# Mutational analysis of a minibinder against an OsmC family peroxiredoxin

The binder covered a largely nonpolar, helical surface of an OsmC family peroxiredoxin from Chloroflexota, together with adjoining strands and loops and a rim of polar and charged side chains.

Target sequence: MLAVWTGDWSTMVRLIGGFMSEKVVLRQKSNFDTELWATDPEDAQAQELKPVEHVFALSPYGMLLASLAGCTAVLLTTYARNHQIGLEEVELRLQFDRDFAKDCEHCEEIGDLKEIIAEEIVFKGNLTPEQRKKLLAISRHCPIHRMVSEGIEVRSRVVDA

The 83-residue minibinder met this surface with two helices and the loop between them.

Starting binder sequence: GGPKVEIKSRIEDGKQVVTIKIENEDKGLDVEVEAEYPVEDFAAEAMRLLMLLVEAQALAQLADIDDDLSEETLKEILKKLMQ

The predicted pose of the binder on its target:
Amino acid sequence: MLAVWTGDWSTMVRLIGGFMSEKVVLRQKSNFDTELWATDPEDAQAQELKPVEHVFALSPYGMLLASLAGCTAVLLTTYARNHQIGLEEVELRLQFDRDFAKDCEHCEEIGDLKEIIAEEIVFKGNLTPEQRKKLLAISRHCPIHRMVSEGIEVRSRVVDA
Amino acid sequence: GGPKVEIKSRIEDGKQVVTIKIENEDKGLDVEVEAEYPVEDFAAEAMRLLMLLVEAQALAQLADIDDDLSEETLKEILKKLMQ
């Protein structure tokens, strides 16, 4: 008996410890029609994407992913439109992940893991390879993309009112 | 300075009225667009404002680095985002 493995996502969850399962998907058409979808943030095993119709459908982590997706999509759609690149739709699939950089067979301490945002970008339209490369490069100019890629130090102190 | 984005939301005559302004003095850009929406519960209105703010900030950032993005185009795109 061989059941077909159904799950890129369920396999990934098991491999990386299972706790970064919230997925956000954004689709934006060339006319800027935008759809936002997410899995249930309270169900670590959720695979079903549901439309996000209000802010409580997202966890704080999901809100970060949605913000990155929206920022990236508008950059790409606007750039493509303004430079006559035939981008009909962009789809962004985002999820937190842990990067077991290199061979992490002996990584038993949390300091040996890097947290990443996995972003899959689907370009739909009549695009050359050069145009796809340029759009990818443009996506990195999103302020949120830059912020999470370069990191930000948080410094905290308590003050009196 | 760099680009500035302002978003305001108010209830007027039973509608949610959202105003977005994108301003960049160095580029001579000053765009303001207003749209009306049905009043919804707070969570739905907050989601709308979150996405509009993020999208407007991205648009403002692109206008800062892409000299070919005109004020007229910026206003047109912002209107489409707010539809």

All structures and outcomes described here were computed from models of the interface, and none was measured. Each trial introduced mutations into the best design so far, called the parent.

## Helix 1 and the polar residues of helix 2

Trial 1 combined M51Y in helix 1 with T73H in helix 2. Binder M51 had grazed target L26, L36, A66 and G70, and T73 had only brushed target N82. The result was a large predicted loss. The variant could not be placed reliably on the target, so no new contacts could be assigned. A rigid tyrosine may not have fitted where flexible methionine did, although the two mutations were not tested separately.

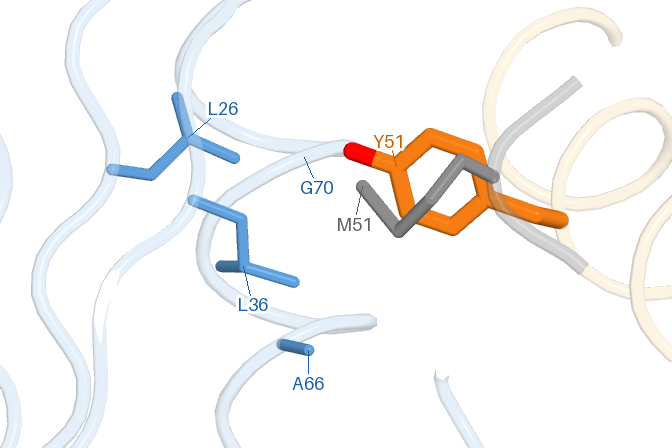
M51Y beside target L26, L36, A66 and G70, with the old side chain in gray, the new one in orange and target residues in blue. In every panel, a dashed line is a polar contact in that particular model; some don't hold up in repeat predictions, and the text doesn't count them.

Trial 2 introduced A43W, Q61L and K80W. In helix 1, A43 had rested on target H54 and F56 and formed a backbone-to-backbone hydrogen bond with target V55, while Q61 lay against target P143. In helix 2, K80 had touched target F32, close to the like charge of target R81. The calculation strongly disfavored the set and yielded no dependable binding mode. Tryptophan was possibly too bulky for position 43, where the two backbones met.

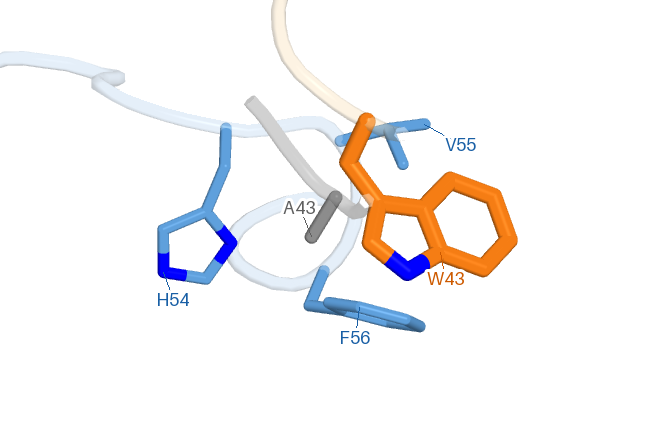
A43W with target H54, V55 and F56.

Trial 3 paired T73Q with K80W, replacing the threonine near target N82 and the lysine beside target F32 and R81. This variant came out behind in the prediction. Binder Q73 hydrogen-bonded to target N82 and W80 lay against target N31 and F32, but binder D66 no longer packed against target H83. The new contacts looked reasonable and did not explain the loss. Because the complex remained defined, K80W alone was probably not responsible for the larger loss in trial 2.

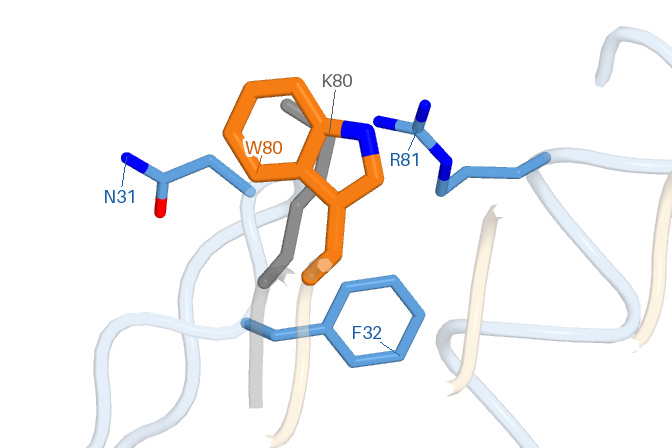
K80W with target N31, F32 and R81.

Trial 4 made A43D, at the alanine facing target H54, V55 and F56, and L81Q, at a helix 2 leucine that had touched target F32 and V74. The pair was predicted to be strongly deleterious, and no reliable arrangement of the chains emerged. Both mutations put polar groups against mostly nonpolar surface, where shedding water without gaining a hydrogen-bond partner would probably be costly.

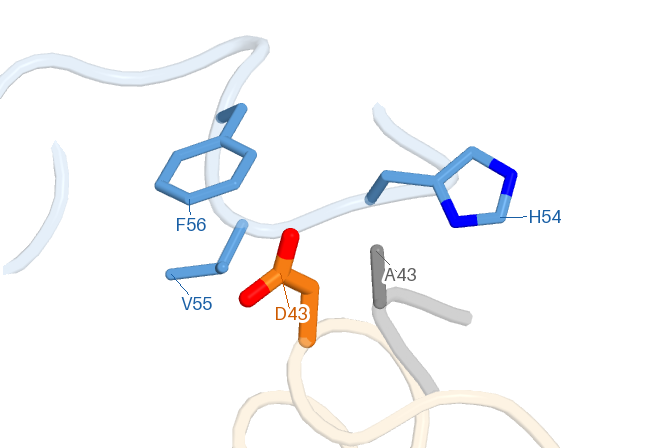
A43D with target H54, V55 and F56.

## The nonpolar face of helix 1 and the connecting loop

Trial 5 changed helix 1 with E45S and L50F. Binder E45 had made no lasting contact with the target, and L50 had only just reached target S67. The outcome was a predicted gain, and both mutations were carried forward. F50 lay against target M63 and S67, while S45 still made no lasting contact. The larger ring plausibly bridged a gap to the target helix, although an indirect contribution from E45S could not be excluded. Binder D66 again lost its packing with target H83, suggesting that this contact was dispensable.

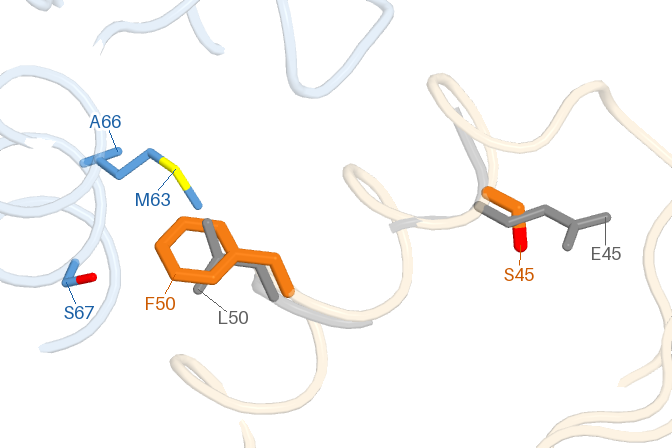
L50F and E45S with target M63, A66 and S67.

Trial 6 combined M47E, D68P and I77L. Binder M47 had nestled among target V52, H54, V55 and L58, loop residue D68 had skimmed target N82 and H83, and I77 in helix 2 had met target F32, T78 and R81. The variant fell far behind the parent in the prediction and had no well-defined position on the target. A carboxylate in the mostly nonpolar site of M47 was a likely cause, but a stiffened loop or the altered shape at position 77 could also have contributed.

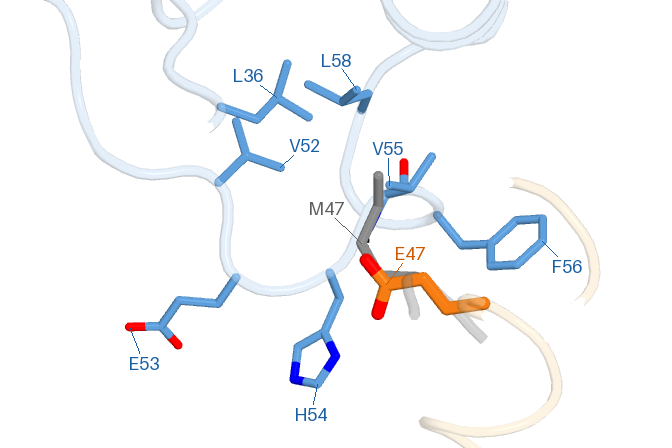
M47E with target L36, V52, E53, H54, V55, F56 and L58.

Trial 7 introduced A43P, L62I and T73D. Binder A43 had adjoined target H54, V55 and F56, L62 in helix 1 had lain against target L75, T78 and Y79, and T73 had been marginally in contact with target N82. The calculation favored this combination, which became the parent. P43 and I62 kept their predecessors' contacts, including the backbone hydrogen bond to target V55, and D73 formed a salt bridge with target R81. Binder L59 loosened from target T78. The added charge pair offered a plausible explanation, and compact proline may have steadied the backbone, but no mutation was isolated.

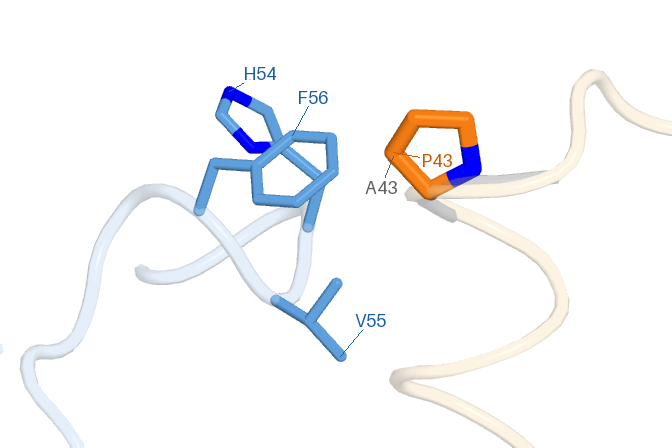
A43P with target H54, V55 and F56.

Trial 8 joined the reversion P43A to A58E. Binder P43 had contacted target H54, V55 and F56, and A58 in helix 1 had sat against target C71 and V74. A large predicted loss followed, with no trustworthy model of the complex. Since alanine at position 43 had supported a defined interface earlier, A58E was the likelier cause. It probably forced a long, charged side chain into a tight nonpolar space.

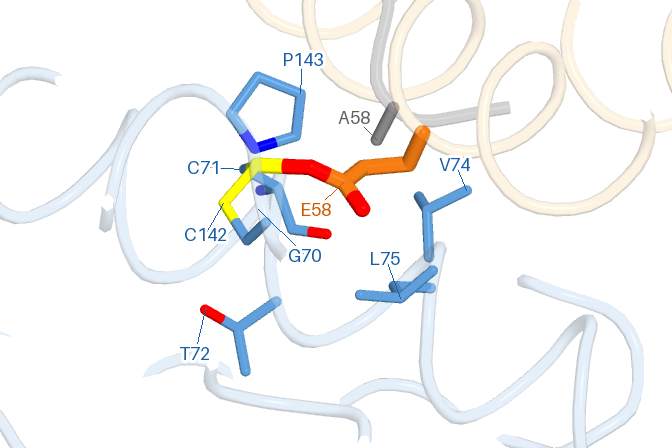
A58E with target residues including G70, C71, V74, L75 and P143.

Trial 9 comprised E55L, I62V and L69P. In helix 1, E55 had hydrogen-bonded to target T34 and touched target V74, and I62 had contacted target L75, T78 and Y79. Loop residue L69 had rested on target T78. Together the mutations were heavily disfavored by the calculation. L55 met target G70 and V74 but lacked the hydrogen bond, V62 kept the same partners, and P69 had no persistent contact. Farther away, binder P43 lost its packing and backbone hydrogen bond, while binder A44 and M47 reached target F56 and binder M51 reached target M63. This pattern suggested that helix 1 had shifted, perhaps after losing support at positions 55 and 69.

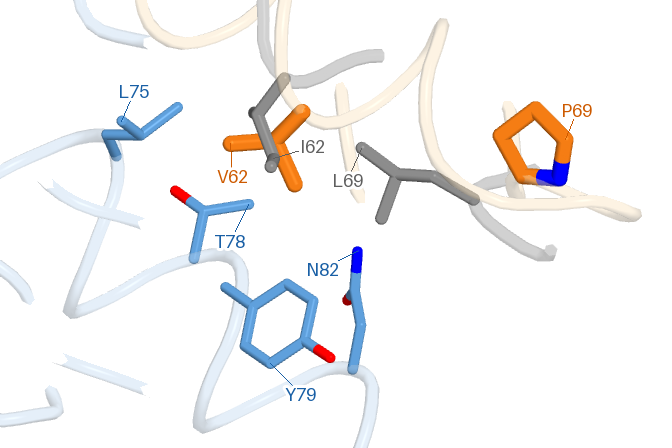
I62V and L69P with target L75, T78, Y79 and N82.

Trial 10 tested M47T with I77N. Binder M47 had contacted target V52 through V55 and L58, and I77 had leaned on target F32 and R81. The prediction placed the variant far behind the parent and left its orientation unresolved. Exchanging a hydrophobic side chain for a polar one on each helix probably removed too much nonpolar contact.

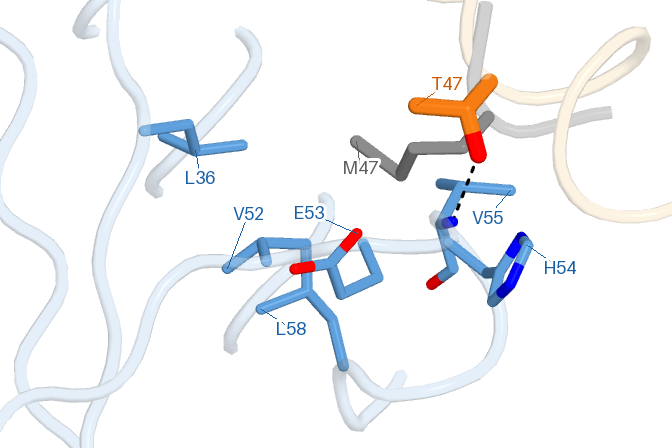
M47T with target L36, V52, E53, H54, V55 and L58.

## The rim of the interface and the adjoining nonpolar contacts

Trial 11 brought together A44R, L59E and E76F. In helix 1, A44 had lightly touched target E53 and H54, as L59 had target V74 and T78. In helix 2, E76 had formed a salt bridge with target R81. The set was predicted to be highly deleterious, and the binder could not be positioned with confidence. Phenylalanine could not preserve the salt bridge, and the new charges on helix 1 may have been poorly accommodated.

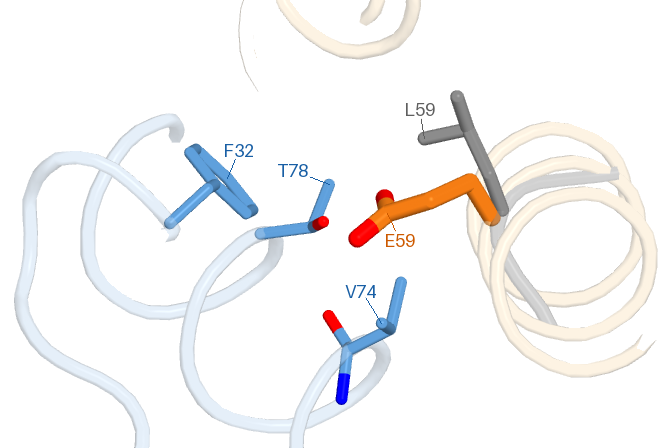
L59E with target F32, V74 and T78, shown with the variant superimposed on the parent's pose.

Trial 12 placed two histidines in helix 1, L53H and Q61H. Binder L53 had lacked a consistent target contact, and Q61 had lain against target P143. The pair came out ahead in the prediction and was retained. H61 kept the contact with target P143 and added a hydrogen bond to the backbone of target H141, while H53 remained unengaged. A ring able both to pack against proline and to form a hydrogen bond probably suited this edge, although L53H was not tested alone.

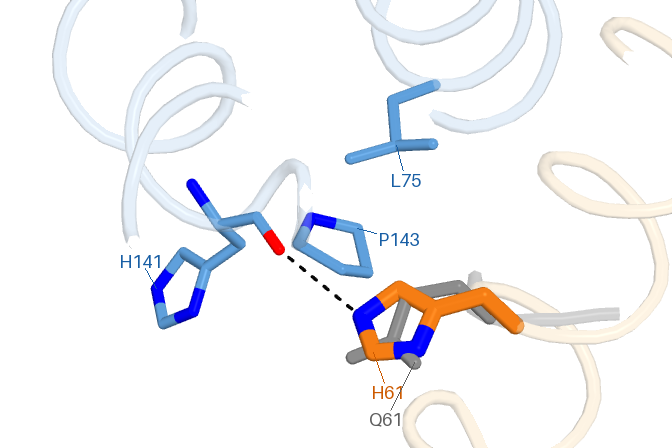
Q61H with target L75, H141 and P143.

Trial 13 made two nonpolar exchanges, M47F and L81V. Binder M47 had occupied the site formed by target V52, H54, V55 and L58, and L81 had touched target F32. The result was a predicted loss. F47 gained target L36 and E53 but gave up target L58, and V81 still reached target F32. Binder D66 gained a hydrogen bond to target N82, whereas the D73 salt bridge disappeared, as did the packing of binder M51 and I77 against target L36 and T78, respectively. The rigid ring, the shorter valine or both may have changed how the helices were seated.

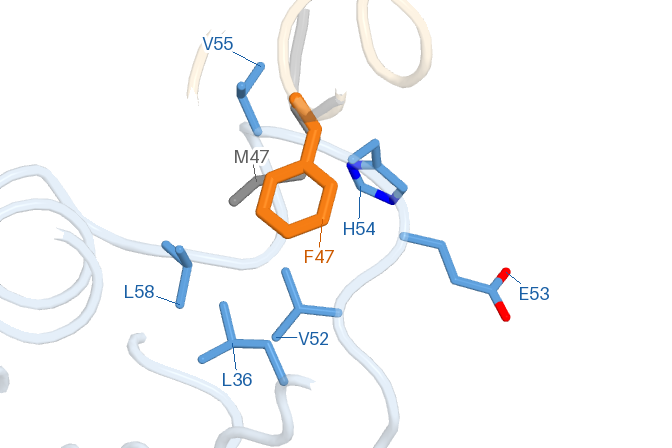
M47F with target L36, V52, E53, H54, V55 and L58.

Trial 14 combined F50L with I77V. Binder F50 had rested on target M63, and I77 on target F32, T78 and R81. The calculation disfavored this pair by a wide margin. L50 made no stable contact, and V77 retained only target F32. Binder M51 also left target L36, and binder E55 lost its hydrogen bond to target T34. New hydrogen bonds from binder D66 and D68 to target N82, and a contact between binder L81 and target V74, apparently did not compensate. Both smaller side chains probably left their sites underfilled.

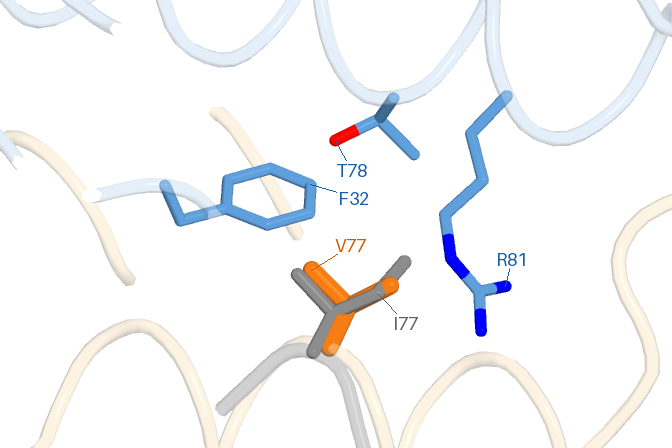
I77V with target F32, T78 and R81.

Trial 15 altered three acidic residues with D66E, D68L and E76D. In the loop, D66 had brushed target Y79 and H83, and D68 target N82 and H83, while E76 in helix 2 had paired with target R81. The predicted loss was large. E66 lay against target H141 and formed a salt bridge with target R146, L68 only grazed target Y79, and D76 hydrogen-bonded to target N82 instead of pairing with target R81. The shorter aspartate may have been unable to reach the arginine, and the new loop contacts may have required an unfavorable rearrangement.

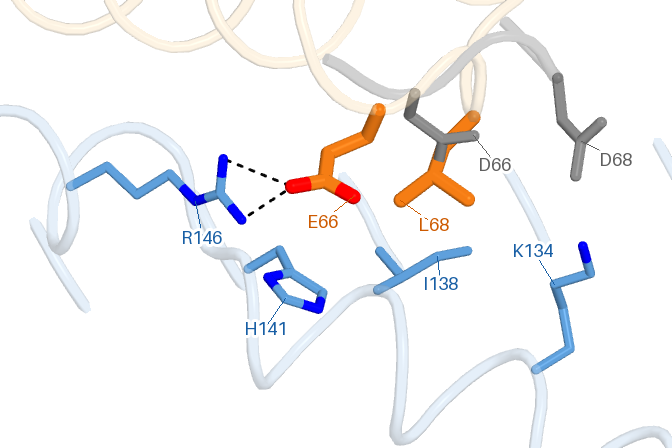
D66E and D68L with target K134, I138, H141 and R146, shown with the parent superimposed on the variant's pose.

## The complete interface

The best design was the variant from trial 12, which carried A43P, E45S, L50F, L53H, Q61H, L62I and T73D. It came out far ahead of the starting design in the prediction, and its interface was modelled with confidence.

Final binder sequence: GGPKVEIKSRIEDGKQVVTIKIENEDKGLDVEVEAEYPVEDFPASAMRLFMLHVEAQALAHIADIDDDLSEEDLKEILKKLMQ

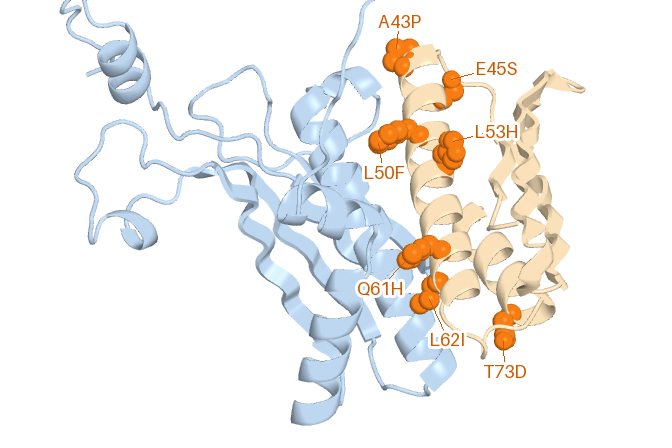
The final complex, with the target in pale blue, the binder in pale orange and side chains that differ from the start as orange spheres.

The predictions favored a mostly nonpolar helix 1 face with side chains sized to their sites. This meant a compact residue such as proline at binder position 43, next to the backbone of target V55, and flexible methionine at 47, among target V52, H54, V55 and L58. It also meant phenylalanine at 50 to reach target M63, small residues such as binder V54 and A58 against target C71, and isoleucine or leucine at 62 against target L75, T78 and Y79. Binder L69, I77 and L81 extended this face over target T78 and F32.

Polar residues were favored where they had partners: binder E55 with target T34, binder H61 with the backbone of target H141, and binder D73 and E76 with target R81. Because every trial combined mutations, these individual preferences remained inferences. On that basis, the predictions argued against bulky aromatics at binder positions 43 and 51, charged or polar side chains at 43, 47, 58, 77 and 81, proline in the connecting loop, and shorter side chains at 50, 76 and 77.